Edits to a minibinder against a bacterial RidA family protein

The target is a bacterial RidA family protein with this sequence: MSIKRLHIGPRLSQVAVHGGVVYTAGIVADDPSADTVGQTRQILDRIDQYLAEAGSDKTRILSTTIWLADMADFPAMNSVWDQWVPAGATPPRACVESRLATPAYRVEIRVIAAVA

The starting minibinder, 87 residues long, has this sequence: SNKRRYSQREVRRYLRRAARALARGGPNSPEARRAQADAYEALSRFARNNGISIDFDEFAFKFERYARAGDEEAALDVFREIVRRSQ

Predicted starting complex, target first:
């Protein structure tokens, strides 16, 4: 089975699809001057886009990792997340604190999903 | 930054404030968001400084459920059990 890749850059691809499974890179906000709410919204919109391009959607997420620069941002991130997740099909999730690539990034999210 | 340290008493104070705010206005009120932000910061720094591993989603599920139900002492017990188990 070949590996399909989407949004291929010189260092990484944002999406890989293999064996009926979609893998995303860690996704950060395009505009990190936004606050945690804004950054989370940008990330989740991008995940929706990537999943759709791979023949999937957020009801099919199998695994989620959320990195927060500071746990003080946990309620702000959740305020967006809780509105985004599908009722009855909320994804498995781990949320941890970790220093991110630059101080401007408040949130980073990675998902793995099943192709429809 | 690793500069802020919190005692157990301070963490409990922030958690109590968050629990009361959740009971009063729910998770999306400005007061609850701010109180929770302070509480999760204190909890995270305390855990790190004491070598305690915390599953924050599991903590939040239990803590917030009790807090929103108005059971402040049950909400605080979630933290007390984490401390007890770490000893």
């Amino acid at each position: 089975m070949s590996i399909k890749r989407l949004h291929i850059g010189p260092r990484l691809s944002q999406v890989a699809v293999h064996g009926g499974v979609v893998y995303t890179a860690g996704i950060v906000a395009d505009d990190p001057s936004a606050d945690t709410v804004g950054q989370t919204r940008q990330i989740l919109d991008r995940i929706d886009q990537y999943l759709a391009e791979a023949g999937s959607d957020k009801t099919r997420i199998l695994s989620t990792t959320i990195w927060l620069a500071d746990m003080a941002d946990f309620p702000a991130m959740n305020s967006v997340w809780d509105q985004w997740v599908p009722a009855g099909a909320t994804p498995p999730r781990a949320c941890v604190e970790s220093r991110l690539a630059t101080p401007a990034y408040r949130v980073e999210i990675r998902v793995i999903a099943a192709v429809a | 930054s690793n500069k802020r340290r919190y005692s157990q008493r301070e963490v409990r104070r922030y958690l109590r404030r968050a629990a009361r705010a959740l009971a009063r206005g729910g998770p999306n009120s400005p007061e609850a968001r701010r109180a929770q932000a302070d509480a999760y910061e204190a909890l995270s720094r305390f855990a790190r400084n004491n070598g305690i591993s915390i599953d924050f989603d599991e903590f939040a599920f239990k803590f917030e459920r009790y807090a929103r139900a108005g059971d402040e002492e049950a909400a605080l017990d979630v933290f007390r059990e984490i401390v007890r188990r770490s000893q």

All structures and outcomes described here are computed predictions, not experimental measurements.

The first design makes the edit R33D in the starting sequence, which serves as the reference until a better design replaces it. R33, in the binder's second helix, only grazes target P75 and S79. If the binder is given R33D, it is predicted to bind the target worse. The variant cannot be placed on the target with confidence, and the faint contacts of the arginine do little to explain why. The edit is dropped.

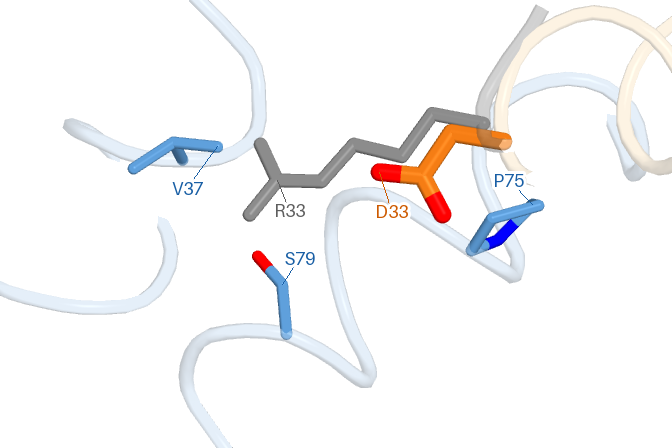
R33D near target V37, P75 and S79, with the old side chain in gray, the new one in orange and the target's residues in blue. Throughout, dashed lines are the polar contacts of just the one model drawn; the discussion ignores those that don't recur across predictions.

Y40F removes the hydroxyl from a second-helix tyrosine that rests against target M71 and F74. When it is introduced into the reference, predicted binding is weakened. No reliable model of the complex emerges. The ring alone appears insufficient, although the tyrosine's contacts do not reveal what the hydroxyl contributes. Y40 stays.

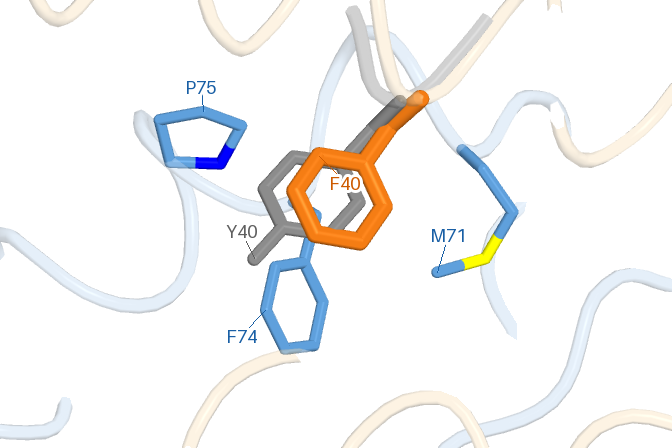
Y40F beside target M71, F74 and P75.

A37M lengthens a second-helix side chain that sits against target A72. One would expect this variant to bind more weakly than the reference. Its position on the target is uncertain, but a plausible reading is that methionine needs more room than this spot offers. The alanine is retained.

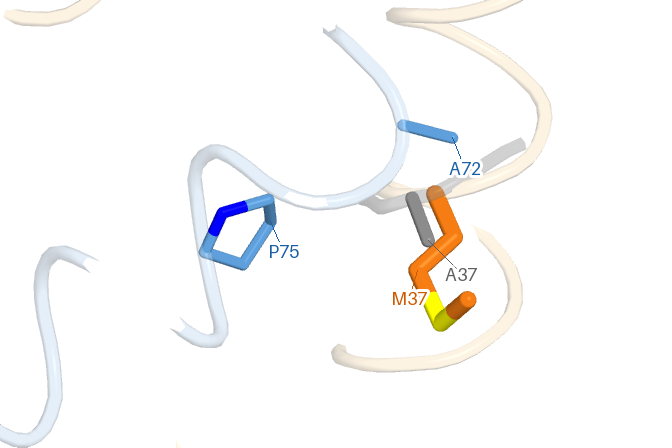
A37M with target A72 and P75.

F56V falls in the binder's third helix, where the phenylalanine leans on target M71. As far as predicted binding goes, the edit is strongly detrimental. There is no trustworthy bound structure to inspect, though a short, branched valine probably cannot supply the broad nonpolar face of a ring. The reference is unchanged.

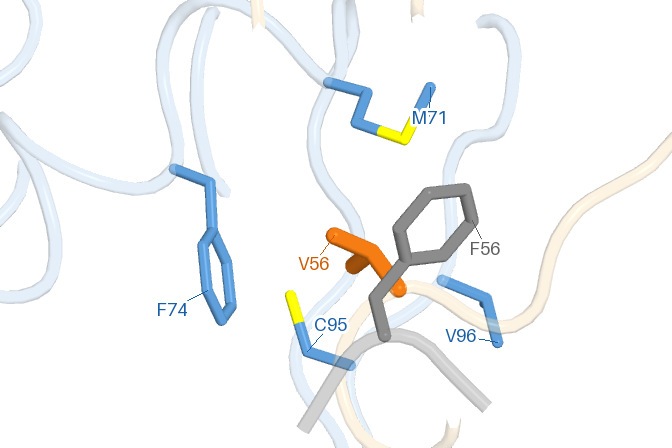
F56V among target M71, F74, C95 and V96.

D57M replaces the neighboring aspartate, which forms a salt bridge with target R93. For binding to the target, it is predicted to be very harmful. The variant has no convincing placement, and the likely cause is that uncharged methionine cannot pair with the arginine. It is set aside.

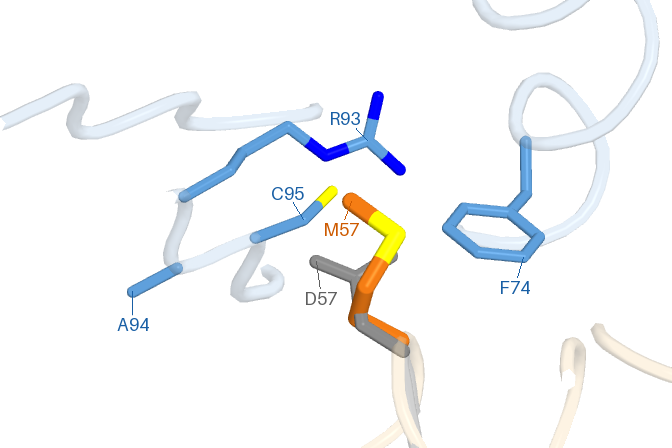
D57M laid onto the earlier design's pose, with target F74, R93, A94 and C95.

D57G removes the side chain from that same partner of target R93. Once it is in the sequence, affinity is expected to be much lower. Again the complex cannot be modelled with confidence. Loss of the salt bridge would account for both results at this position, and glycine may also loosen the third helix. D57 stays.

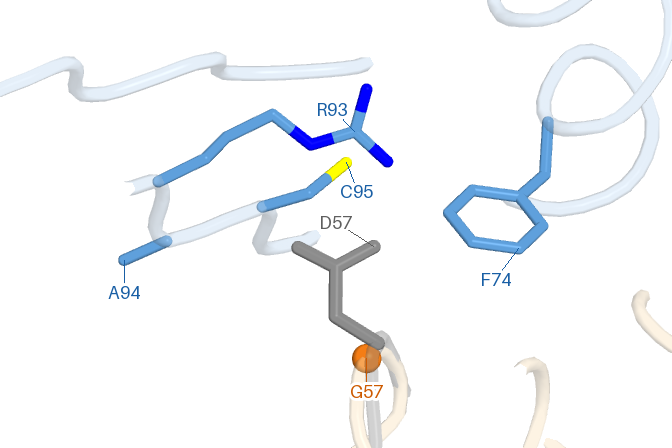
D57G laid onto the earlier design's pose, with target F74, R93, A94 and C95.

E41G removes a second-helix glutamate that lightly brushes target D70 and A72. Given this edit, the binder is predicted to bind better. The glycine has only faint contact with target D70, M71 and A72, so the gain probably comes from what is taken away: bulk where the helix runs close to the target, and a negative charge near target D70. The E41G design becomes the reference.

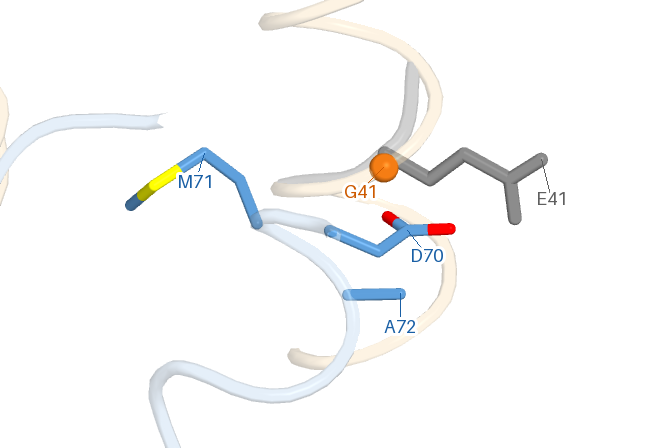
E41G opposite target D70, M71 and A72.

F56W enlarges the third-helix ring that lies against target M71. When it is introduced into the reference, computed binding improves. The tryptophan still meets M71, while elsewhere binder R45 loses its salt bridge with target D70. A wider aromatic face may cover the methionine better, and that bridge appears dispensable in this setting. The reference now carries E41G/F56W.

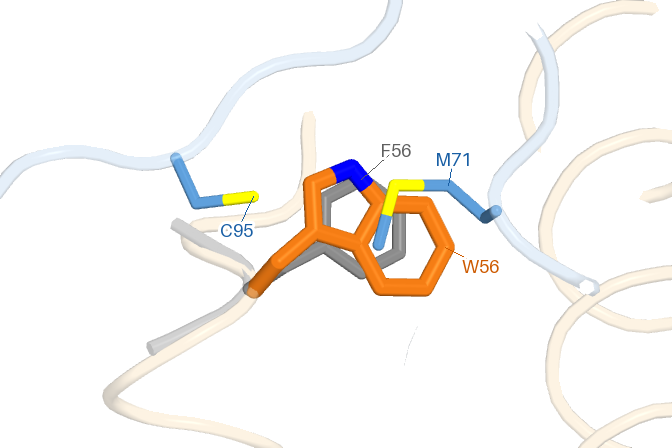
F56W with target M71 and C95.

R33Q puts a neutral amide in place of the arginine that skims target P75 and S79. One would expect this variant to bind more tightly than the reference. The glutamine settles against target P75 and hydrogen bonds to the backbone of P75 and A76. Its length and polar tip seem to turn a glancing contact into a specific one with the target's helix. The reference becomes R33Q/E41G/F56W.

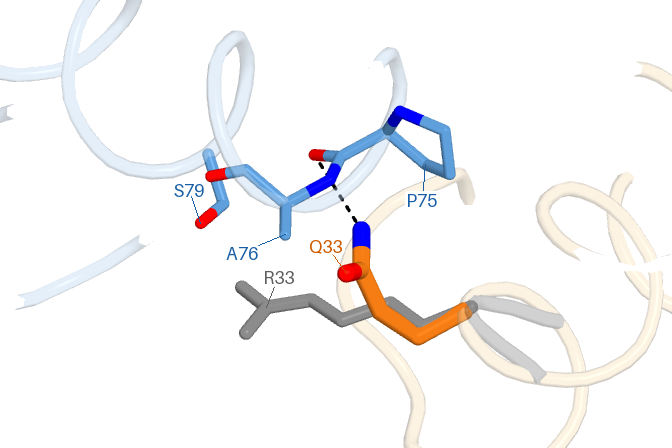
R33Q alongside target P75, A76 and S79.

G41Y places a large ring where the binder's glycine just reaches target D70, M71 and A72. As far as modelled binding goes, this is highly detrimental. The tyrosine does press against target D70 and A72, and binder W56 gains contact with target F74. Added contact need not mean a better fit, and the ring may keep the second helix from seating as it does with glycine. G41 is kept.

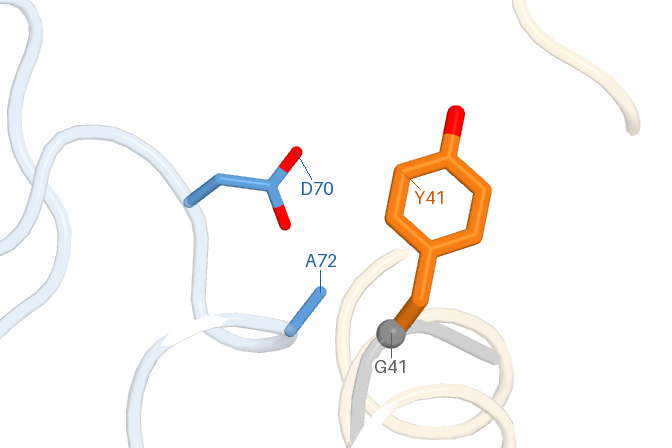
G41Y facing target D70 and A72.

Q33D shortens and charges the side chain that hydrogen bonds to the target backbone at P75 and A76. For binding, it is predicted to be very harmful. The aspartate loses those bonds and hardly reaches P75. Binder Y40 also gives up target M71 and picks up P75, while binder A37 closes in on target A72. Aspartate is probably too short, and it cannot donate hydrogen bonds to backbone carbonyls as an amide can. The edit is dropped.

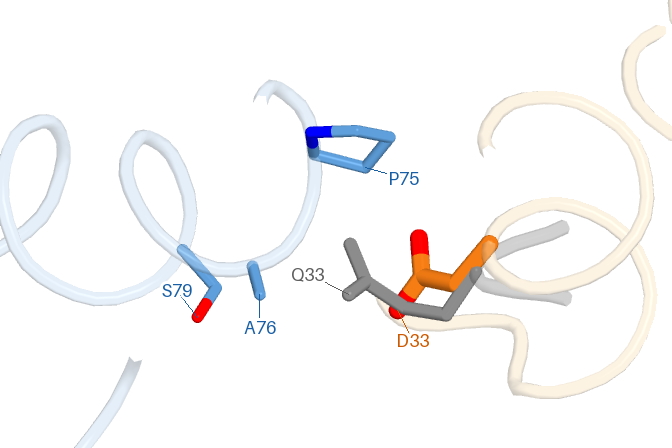
Q33D near target P75, A76 and S79.

D57N keeps the shape of the aspartate paired with target R93 but removes its charge. Once it is in the sequence, predicted affinity is far lower. The asparagine hydrogen bonds to the backbone of R93 and lies against target A94, but the salt bridge is gone. Together with the methionine and glycine results, this points to the negative charge as the feature that matters. The reference keeps D57.

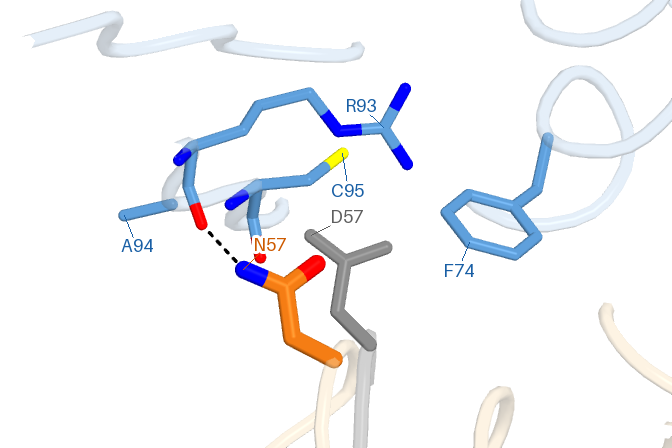
D57N with target F74, R93, A94 and C95.

Q33T offers a small hydroxyl side chain in place of the glutamine that engages target P75 and A76. If the binder is given Q33T, it is expected to bind worse. Threonine makes only marginal contact with P75 and no hydrogen bond to the target backbone, suggesting that polarity is of little use here without reach. It is not carried forward.

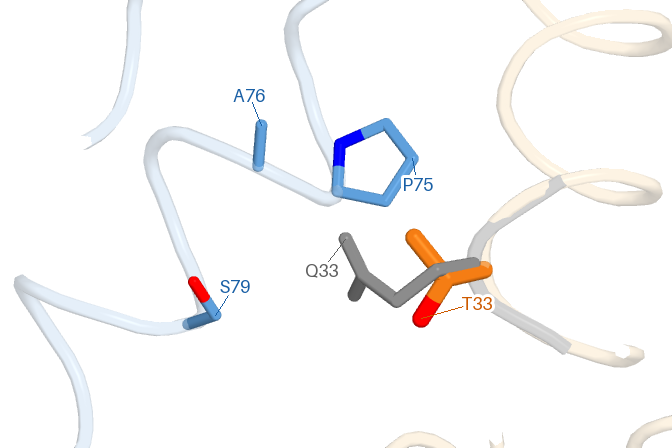
Q33T beside target P75, A76 and S79.

Q33V puts a nonpolar side chain at the same site, where glutamine both rests on target P75 and bonds to the nearby backbone. When it is introduced into the reference, modelled binding is weakened. Valine only grazes P75, and although binder Y40 gains contact with that proline, this apparently does not make up for the glutamine's interactions. Q33 stays.

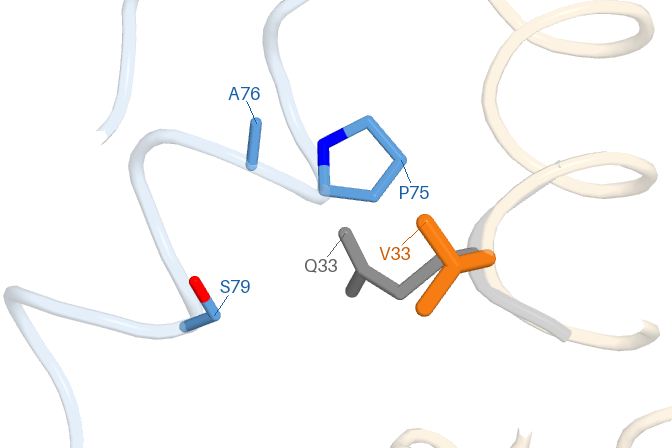
Q33V beside target P75, A76 and S79.

A37E adds length and charge to an alanine that, in the current reference, lightly touches target A72 and P75. One would expect the variant to bind more weakly. The glutamate lies against A72, but binder S44 loses its hydrogen bond to target E97. As with methionine, a longer side chain may nudge the helix, here at a cost two turns away. A37 is retained.

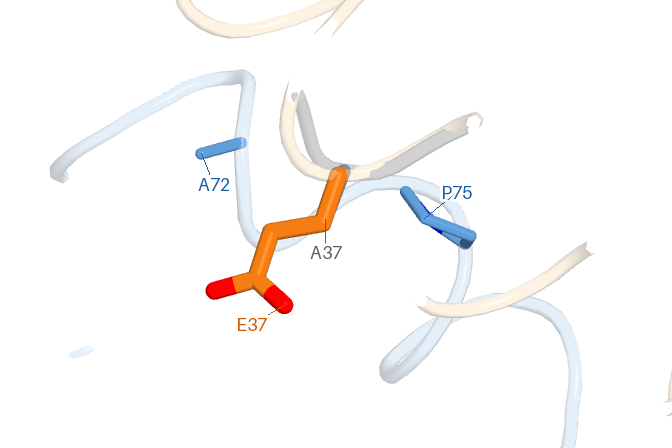
A37E with target A72 and P75.

G41E restores the starting glutamate where glycine skirts target D70, M71 and A72. As far as predicted binding goes, the reversal is strongly detrimental. The glutamate makes only a faint contact with A72, so it seems to bring bulk and a charge unwelcome to target D70 for almost no return. The reference keeps its glycine.

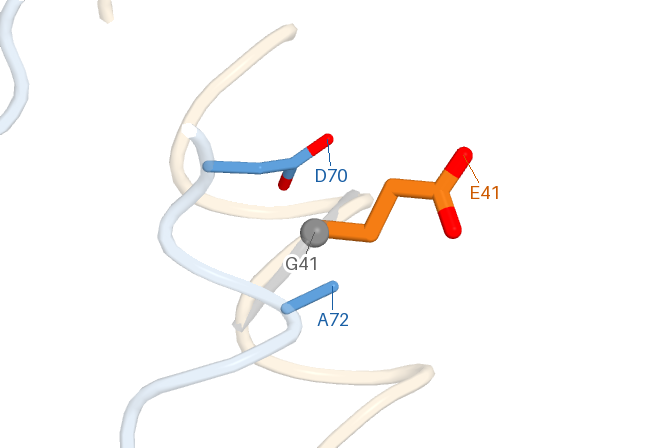
G41E facing target D70 and A72.

W56L exchanges the aromatic ring resting on target M71 for a smaller aliphatic side chain. For binding to the target, it is computed to be very harmful. Leucine contacts target M71, F74 and C95, and binder D57 gains contact with F74, so the contacts alone do not explain the loss. Taken with the valine result, it suggests that the position needs a large, flat ring and that hydrophobicity alone is insufficient. W56 stays.

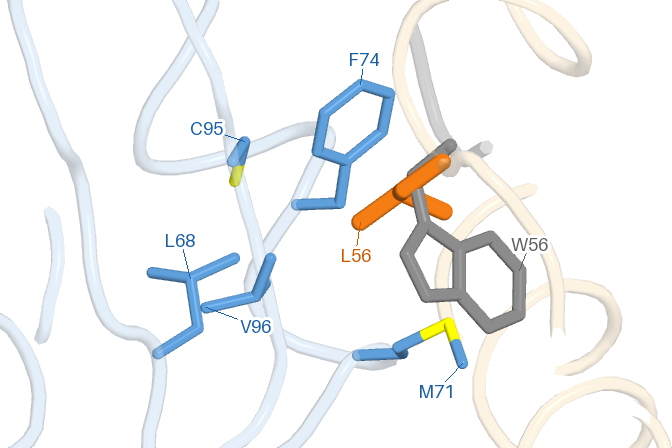
W56L among target L68, M71, F74, C95 and V96.

The best design overall is R33Q/E41G/F56W, which is predicted to bind far better than the starting sequence and has a confidently modelled interface. Its sequence is: SNKRRYSQREVRRYLRRAARALARGGPNSPEAQRAQADAYGALSRFARNNGISIDWDEFAFKFERYARAGDEEAALDVFREIVRRSQ

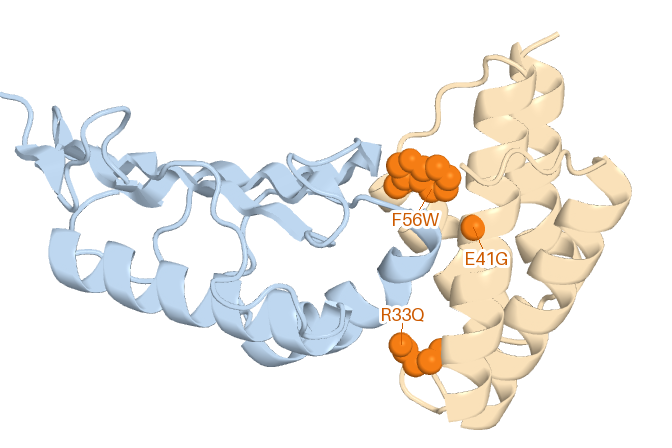
The whole final complex, with the target in pale blue, the binder in pale orange and the R33Q/E41G/F56W positions as orange spheres.

Against this target, the predictions favor a binder whose second and third helices cover the nonpolar patch at target M71, F74 and P75. Binder Y40 spans M71 and F74, and does better as tyrosine than as phenylalanine. Binder position 56 wants a large aromatic against target M71, with tryptophan ahead of phenylalanine. Around this patch, the binder does best with glutamine at 33, to reach the target backbone at P75 and A76, and with a negatively charged aspartate at 57, to pair with target R93. Binder Q36 rests on target P75, binder A60 on target F74, and binder S44 and R48 make polar contacts with target E97, although no edit tests these positions.

The predictions also favor very small residues where the second helix passes target D70 and A72, namely alanine at binder position 37 and glycine at 41. They argue against bulk or negative charge at either site, short side chains at 33, smaller aliphatic residues at 56 and neutral replacements at 57, even when the substitute appears to touch more of the target.